# Fitting a minibinder to a streptococcal autolysin amidase

The binder covers a patch of the Streptococcus autolysin amidase made mostly of loops and helices. Acidic side chains are plentiful on this surface, interspersed with histidines, aromatic rings and small hydrophobic groups.

Target sequence: MNGETYYIDTKDISLQQTNAINQYIAETLAYSHSEITDSIEKSFEQSAYKTSDSKPRGIIIHDTGVDDSTIQSEVNYMVQNYDEKGIFVHSFIDDATILRIADENYEAQGAGAKANPYYIQFELTHGTSQDSFAKQLANAAYYTAYILKKYDLPVTLGQENSDGTIWIHEMVSNYLGETDHVDPTDYWSESANDYFGSDYDVEDFVELVQAYYNTL

Starting binder, a helical protein of 69 residues: NDDSDRLFSNPYFRRQLLDRFERHLYAGSKQSIEYVIERYARSFERRHGRPPTPEQRRILRELGRRAQQ

A model of the two together, with the target as the first chain:
């Protein structure tokens, strides 16, 4: 009984990472992250989530699909085209910035009719170096953990039965439907190979989120 | 998934594709619209076990032309 209350097994907590990129974030970046900042666009429609308590059930990760855009160019495009296209996300993230552009208390319009009513959504711009790719993953994982803690949600991978709190757009396409996008899978895989000589997928990201979640 | 024919007829899905192509141009990317279309087609084939149909390819090219306007 007493042995259960007097030590912490570091093998079983967030400091143990199995992916090389997560190890870089843990050891070289020391789990650093950017501050969350706001530039809330007032023209975006505010609709309540369709959950029983009107709160999000999790979060969806996207990437922009554009190798040389900036957060500023992506935000400007999205705001300028909202009236015609009806598409927006809550946040944009790069290696230095976590920028909220829509109120997280209301749904976004970025992942189709099955997912939009239930999840917070953000987009990653594309990193251009080993360090910037790792820093944006750190920022993405921190923001994800922040959202999950804010709404009292666990760190769990999305499932085919629609359980789970962490989704990528590809999983929405495959498990929920009404969309056919595969982001950020190809971006993560290509960048992980190019910059670290390794792989990176959503299971690796969930492990990273758990580490940040444990510190909040 | 054979539901892809139904999805390509969906105005919301077509708007999402057009949006992605237009964001590419708005950012001033050096990669062509044809490259972006081919990247989508490769991902489609991975997910659906076949390439886009001739009609689906025509729709992709039409959205690409519309994005350049």
């Amino acid at each position: 009984m007493n042995g259960e209350t007097y030590y912490i097994d570091t093998k079983d907590i967030s400091l143990q990472q199995t992916n090389a990129i997560n190890q870089y974030i843990a050891e070289t970046l020391a789990y650093s992250h950017s501050e969350i900042t706001d530039s809330i666009e007032k023209s975006f429609e505010q609709s309540a989530y369709k959950t029983s308590d009107s709160k999000p059930r999790g979060i969806i990760i996207h990437d922009t699909g554009v190798d040389d855009s900036t957060i500023q160019s992506e935000v400007n495009y999205m705001v300028q085209n909202y009236d015609e296209k009806g598409i927006f996300v809550h946040s944009f993230i790069d290696d230095a910035t976590i920028l909220r552009i829509a109120d997280e208390n209301y749904e976004a319009q970025g992942a189709g009719a099955k997912a939009n009513p239930y999840y917070i959504q953000f987009e990653l711009t594309h990193g251009t170096s080993q360090d910037s790719f790792a820093k944006q993953l750190a920022n993405a994982a921190y923001y994800t953990a922040y959202i999950l803690k804010k709404y009292d949600l666990p760190v769990t991978l999305g499932q085919e039965n629609s359980d789970g709190t962490i989704w990528i757009h590809e999983m929405v396409s495959n498990y929920l439907g009404e969309t056919d996008h595969v982001d950020p899978t190809d971006y993560w895989s290509e960048s992980a190979n190019d910059y670290f000589g390794s792989d990176y997928d959503v299971e690796d990201f969930v492990e990273l989120v758990q580490a940040y979640y444990n510190t909040l | 998934n054979d539901d892809s024919d139904r999805l390509f007829s969906n105005p919301y899905f077509r708007r999402q594709l057009l949006d992605r192509f237009e964001r590419h141009l708005y950012a001033g990317s050096k990669q062509s619209i044809e490259y972006v279309i081919e990247r989508y087609a490769r991902s489609f084939e991975r997910r659906h076990g076949r390439p886009p149909t001739p009609e689906q390819r025509r729709i992709l090219r039409e959205l690409g032309r519309r994005a350049q306007q």

All structures here are computed, and every effect on binding is an estimate that no experiment has checked. Each variant is compared with the parent sequence, meaning the best design up to that point. Mutations always refer to the binder.

## Helix 2 and its neighbours

In what direction, if any, would Tyr12Trp + Gln16Glu move binding to the target?

Prediction: Sharply upward. In binder helix 2, Tyr12 rests against target Gly112, and the larger Trp12 reaches Ala111 as well. Glu16 keeps the contact that Gln16 makes with target His181, adds a hydrogen bond to it and touches target Ile87. The broader ring, the carboxylate or both may be responsible. Both mutations enter the parent sequence.

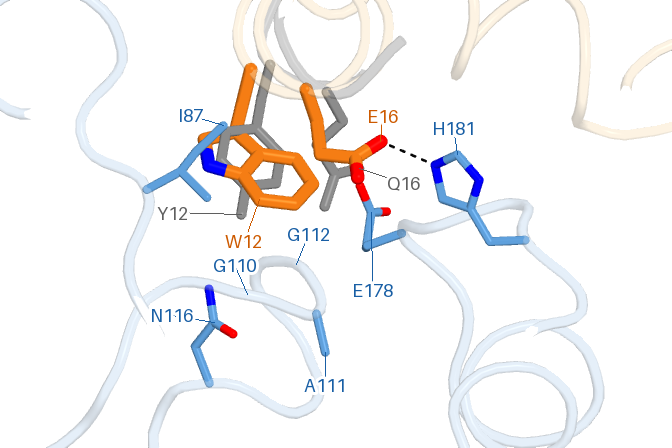
Tyr12Trp + Gln16Glu, with old side chains in gray, new ones in orange and target residues, including Ile87, Ala111, Gly112 and His181, in blue. Dashes in these pictures mark polar contacts in a single prediction; some don't hold up in repeat predictions, and the text doesn't count them.

If Asn10Gly + Leu18Ile were made, would you call the result a stronger or weaker binder?

Prediction: Much weaker. Binder Leu18 lies against target Lys85, a contact that isoleucine loses, and loop residue 10 gives up its faint touch on target Glu178. Glycine may loosen the loop, and branching near the backbone may suit the helix poorly. The parent sequence stays.

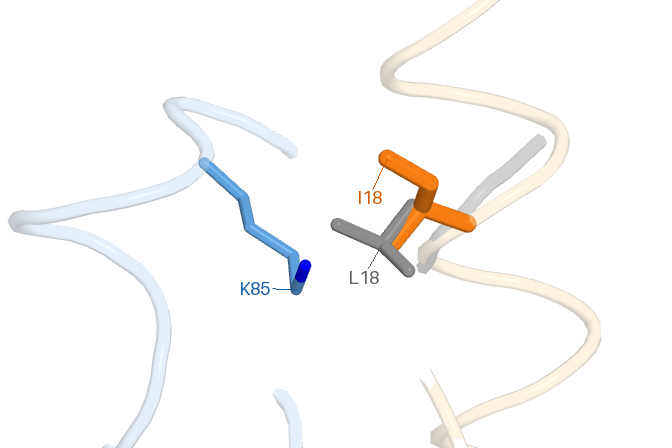
Leu18Ile beside target Lys85.

Does the Arg23Met + Tyr26Ser variant gain or lose affinity for the target?

Prediction: It loses a great deal. In the parent sequence, Arg23 forms salt bridges with target Glu74 and Glu123, while Tyr26 lies against target Ser73 and Tyr77. The variant cannot be placed reliably, so its contacts are unknown, but removing both a charge and a ring from helix 2 is a plausible cause.

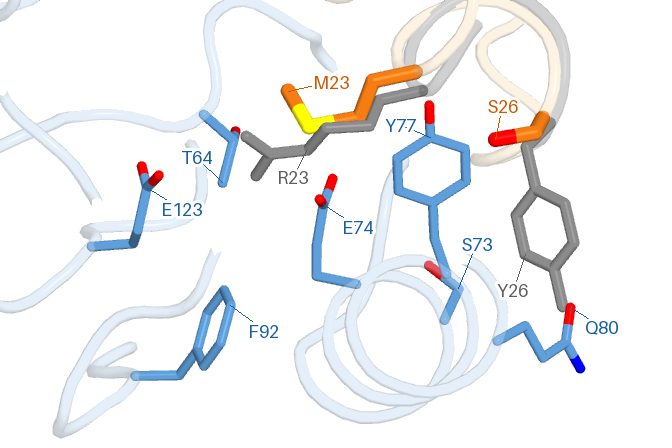
Arg23Met + Tyr26Ser with target Ser73, Glu74, Tyr77 and Glu123.

How does binding shift, if at all, with Arg20Thr + Arg46Val?

Prediction: It shifts steeply downward. Binder Arg20 hydrogen-bonds to target His169 and His181 and pairs with Asp183, whereas threonine only grazes His181. In binder helix 3, valine loses the salt bridge from Arg46 to target Asp186. Short, neutral side chains apparently cannot serve these acidic sites.

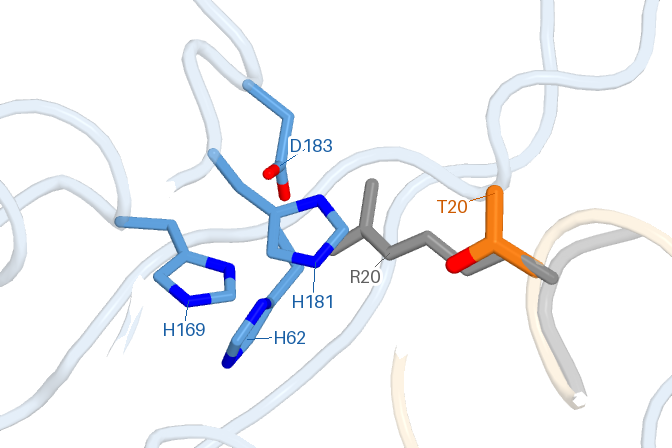
Arg20Thr near target His169, His181 and Asp183.

Hypothetically, would Ala27Val + Arg66Tyr make this design worse or better at binding?

Prediction: Worse. Binder Ala27 touches target Ser69, and valine extends that to Val66, Ser73 and Glu74. Position 66, in binder helix 4, has no lasting target contact in either form. Binder Trp12, Phe13 and Glu16 lose some packing, so extra bulk at one end of helix 2 may unsettle the other.

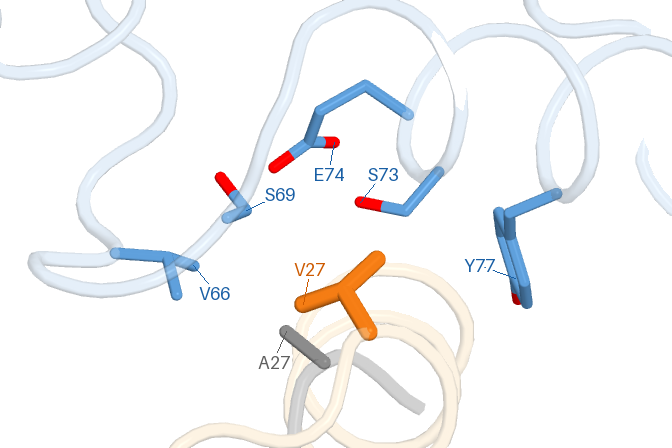
Ala27Val among target Val66, Ser69, Ser73 and Glu74.

## Around the target loop from Glu178 to Asp183

Which way, if either, would Arg6Lys + Phe13Ser move binding?

Prediction: Far downward. Arg6, in binder helix 1, forms a salt bridge with target Glu178 that lysine fails to keep despite its charge. Binder Phe13 covers target Thr179 and Asp180, while serine scarcely reaches Asp180. The binder changes position, suggesting that one or both original residues help seat it on this loop.

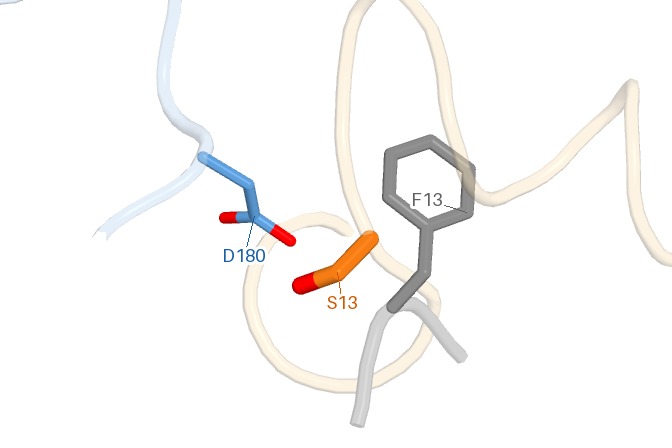
Phe13Ser near target Asp180, with the old binder overlaid on the new pose.

Would you expect His24Met + Arg47Gln to give a stronger or weaker binder?

Prediction: Far weaker, with no dependable placement on the target. Binder His24 only brushes target Val66, but Arg47 in helix 3 pairs with target Asp180 and hydrogen-bonds to Asn174 and the Ser173 backbone. Glutamine is shorter and uncharged, which makes it the likelier culprit, although the two mutations are not separated.

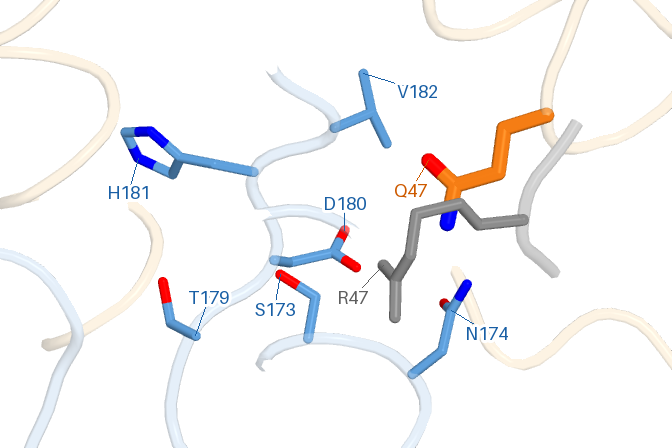
Arg47Gln with target Ser173, Asn174, Asp180 and Val182.

Is affinity gained or lost with Arg6Ser + Leu17Glu?

Prediction: It is lost, by a wide margin. Serine gives up the salt bridge to target Glu178, and Glu17 loses the leucine's marginal contact with target His181. The binder moves, and its Leu7 leaves target Glu178 and Thr179. Making the binder more negative near an acidic loop may contribute.

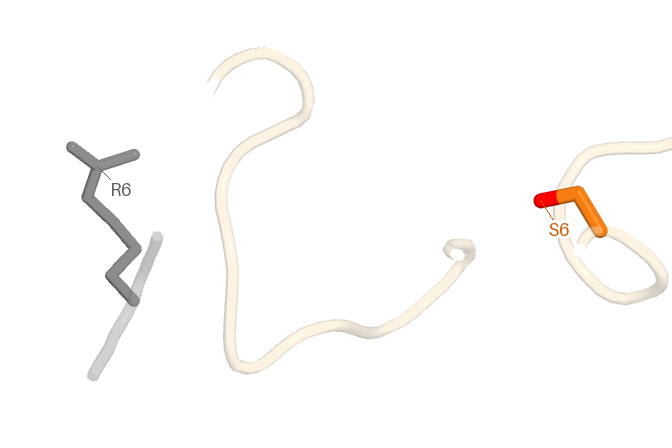
Arg6Ser, with the old binder overlaid on the new pose and no target residue near enough to draw.

Can you tell how binding shifts with Glu16Gln + Arg46Lys?

Prediction: It shifts strongly downward. In the parent sequence, Glu16 hydrogen-bonds to target His181 and Arg46 pairs with target Asp186. Both swaps look mild, and one restores a starting residue, yet no trustworthy bound arrangement emerges. The exact charge or hydrogen-bonding geometry may matter, but there are no new contacts to show how.

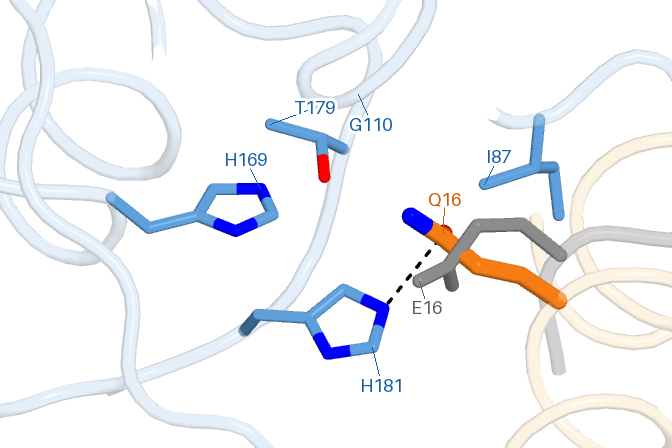
Glu16Gln near target Ile87, His169 and His181.

Would Arg20Tyr + Tyr40Ser leave the design better or worse at binding?

Prediction: Much worse. Tyr20 trades the arginine's bonds to target His169, His181 and Asp183 for glancing contact with Thr64 and Gly65. In binder helix 3, Tyr40 hydrogen-bonds to target Asp180 and leans on His181, and serine reaches neither. At position 20, bulk seems to be no substitute for arginine's charged tip.

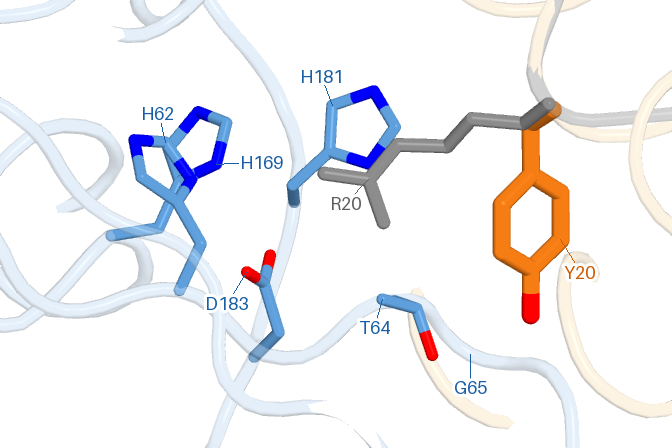
Arg20Tyr with target Thr64, Gly65, His169, His181 and Asp183.

## Helix 3 and the patch around target Tyr77

In what direction, if any, would Val36Leu + Ser43Asn take binding?

Prediction: Upward. Both positions lie in binder helix 3. Residue 36 has no stable target contact before or after, and Asn43 sits on target Val182 just as serine does, so local contacts do not explain the gain. Binder His24 does pick up contacts with target Gly65 and Val66, perhaps through a small adjustment in packing. Both mutations are carried forward.

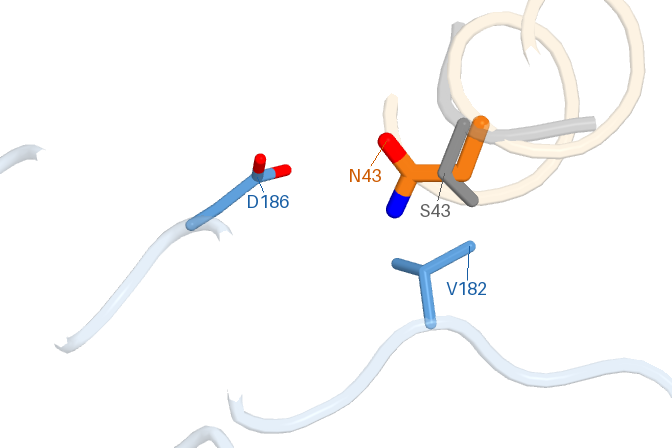
Ser43Asn beside target Val182 and Asp186.

If Tyr26Lys + Arg46Lys were made, would the binder be stronger or weaker?

Prediction: Considerably weaker. Lys26 still touches target Tyr77 but lacks the tyrosine's hydrogen bond to Gln80. Lys46 only skims target Asp186, where arginine makes a salt bridge. Keeping the positive charge at position 46 appears insufficient to keep that pairing.

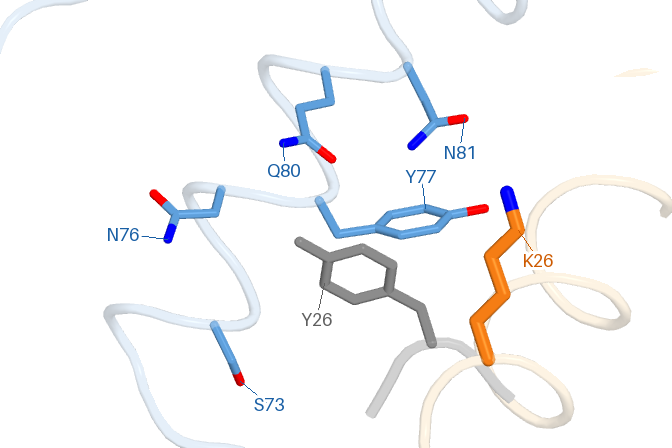
Tyr26Lys with target Ser73, Tyr77 and Gln80.

Does the Arg6Tyr + Glu22Ile variant gain or lose affinity?

Prediction: It loses heavily. Binder Glu22 hydrogen-bonds to target Tyr77 and pairs with Lys85, whereas nonpolar isoleucine retains only the packing against Tyr77. Binder Tyr6 drops the salt bridge to target Glu178. The binder settles differently, plausibly because these charge pairs help hold it in register.

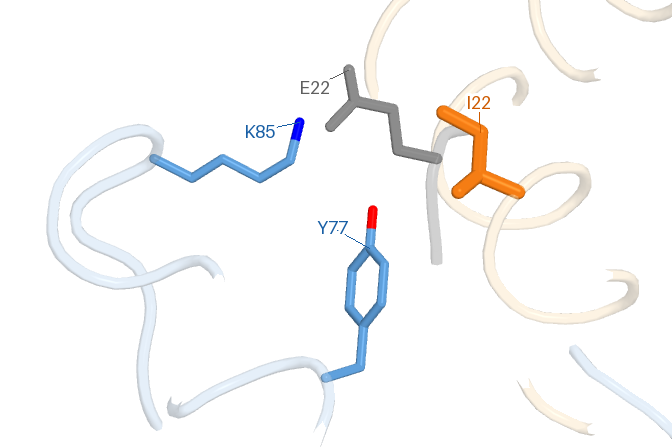
Glu22Ile beside target Tyr77 and Lys85.

## The binder loop near target Asp67

How, if at all, does binding shift with Gln31Lys + Arg61Glu?

Prediction: It shifts upward. Gln31, in the loop after binder helix 2, makes only fleeting contact with target Asp67, while lysine forms a salt bridge with it. Position 61, in binder helix 4, has no persistent target contact either way. The new charge pair is the visible explanation, though Glu61 could help indirectly. Both mutations join the parent sequence.

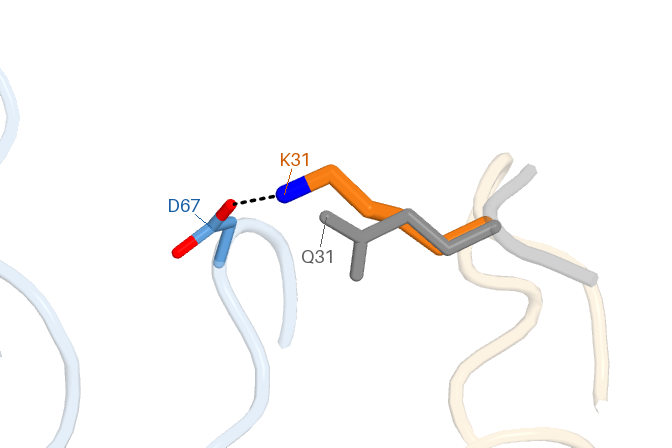
Gln31Lys beside target Asp67.

## Along helices 1 and 2

Hypothetically, would Phe13Asn + Arg15Glu make binding worse or better?

Prediction: Far worse. Asn13 hydrogen-bonds to target Asp180 in place of the ring's packing on Thr179 and Asp180, and Glu15 loses the arginine's contact with target Lys85. The binder slips, bringing its Glu16 close to target Asp180, where the like charges probably repel.

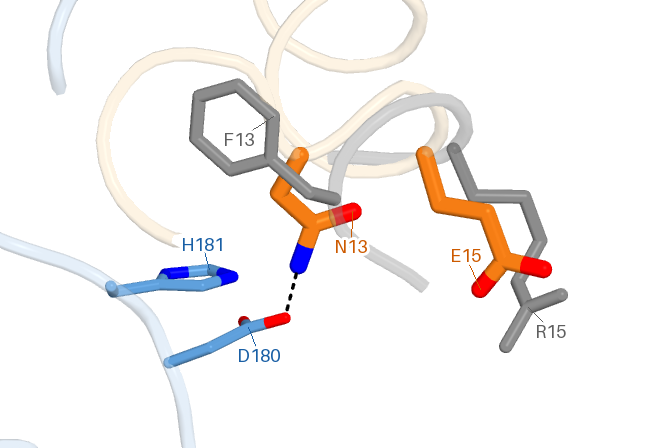
Phe13Asn + Arg15Glu with target Asp180 and His181, the old binder overlaid on the new pose.

Which way, if either, would Leu7Glu + Trp12Tyr move binding?

Prediction: Downward. Binder Leu7 lies across target Glu178, Thr179 and Asp180, but glutamate only grazes Asp180 and Val182. As the binder repositions, residue 12 moves from target Gly112 to the stretch that the leucine has vacated. An acid at position 7 probably suits this acidic loop poorly, though the return to tyrosine may also cost something.

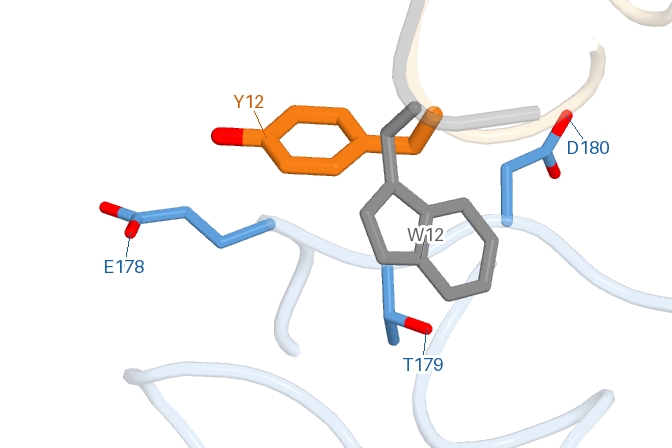
Trp12Tyr with target Glu178, Thr179 and Asp180, the old binder overlaid on the new pose.

Would you call the Glu16Asn + Asn43Met variant a stronger or weaker binder?

Prediction: Much weaker. The shorter Asn16 keeps a hydrogen bond to target His181 but loses Ile87. Residue 43 leaves target Val182 for Asp186 and Glu190. The binder is displaced and helix 1 loses contacts with the acidic loop, which may outweigh the methionine's new packing.

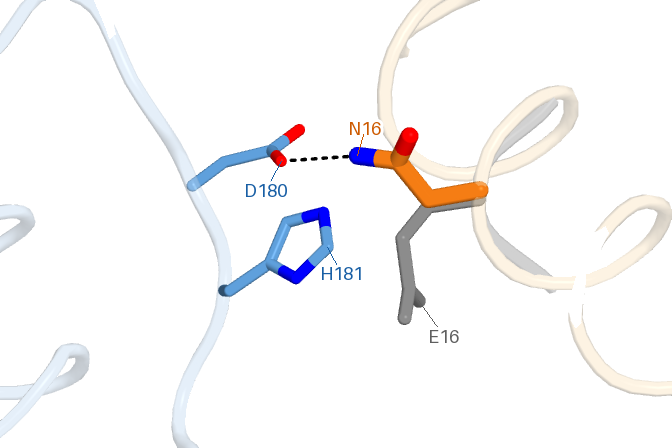
Glu16Asn near target Asp180 and His181, with the old binder overlaid on the new pose.

Is affinity gained or lost with Phe13His + Tyr26Trp?

Prediction: A great deal is lost. His13 touches target Asp180 but no longer Thr179, and Trp26 keeps none of the tyrosine's contacts with target Ser73, Tyr77 and Gln80. The binder again changes position. Both replacements are aromatic, so ring size and polarity seem to matter at one or both sites.

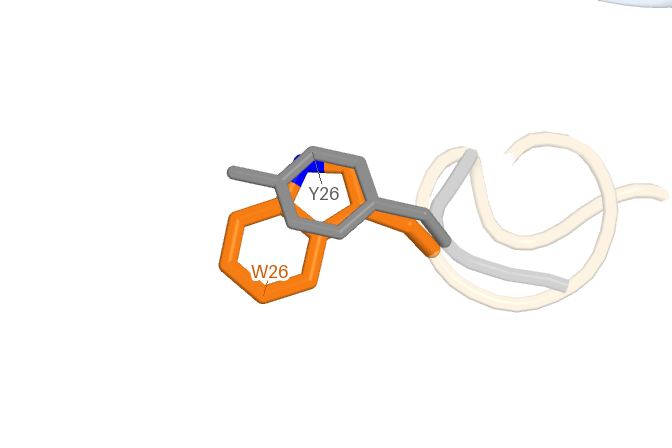
Tyr26Trp, with the old binder overlaid on the new pose and no target residue near enough to draw.

## The interface as a whole

The best design carries Tyr12Trp + Gln16Glu + Gln31Lys + Val36Leu + Ser43Asn + Arg61Glu. It is predicted to bind far better than the starting design, and its interface is modelled with confidence.

Final sequence: NDDSDRLFSNPWFRRELLDRFERHLYAGSKKSIEYLIERYARNFERRHGRPPTPEQRRILEELGRRAQQ

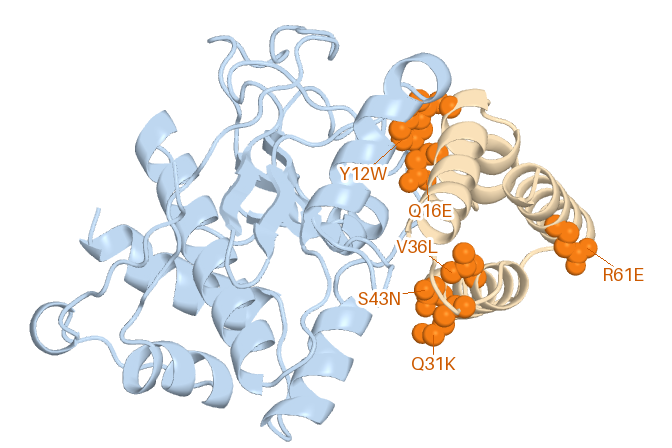
The final complex, with the target in pale blue, the binder in pale orange and side chains that differ from the start as orange spheres.

Because every variant changes two residues, preferences at single positions are inferences. The predictions favor positive side chains that reach the target's acids: binder Arg6 to target Glu178, Arg20 to Asp183, Arg23 to Glu74 and Glu123, Lys31 to Asp67, Arg46 to Asp186, and Arg47 to Asp180. Binder acids are favored where they have a partner, as Glu16 does in target His181 and Glu22 does in target Tyr77 and Lys85.

The predictions also favor fitted packing. Binder Leu7 and Phe13 cover the target loop around Thr179, and binder Trp12 rests on target Gly112. Binder Tyr26 and Tyr40 each combine a ring contact with hydrogen bonding, and Leu36 with Asn43 is the preferred pair in helix 3.

The changes to avoid, on these predictions, are shortening or neutralizing the salt-bridging arginines, putting polar residues at binder positions 7 and 13, and assuming that a similar side chain, such as lysine for arginine or one ring for another, will keep the same contacts.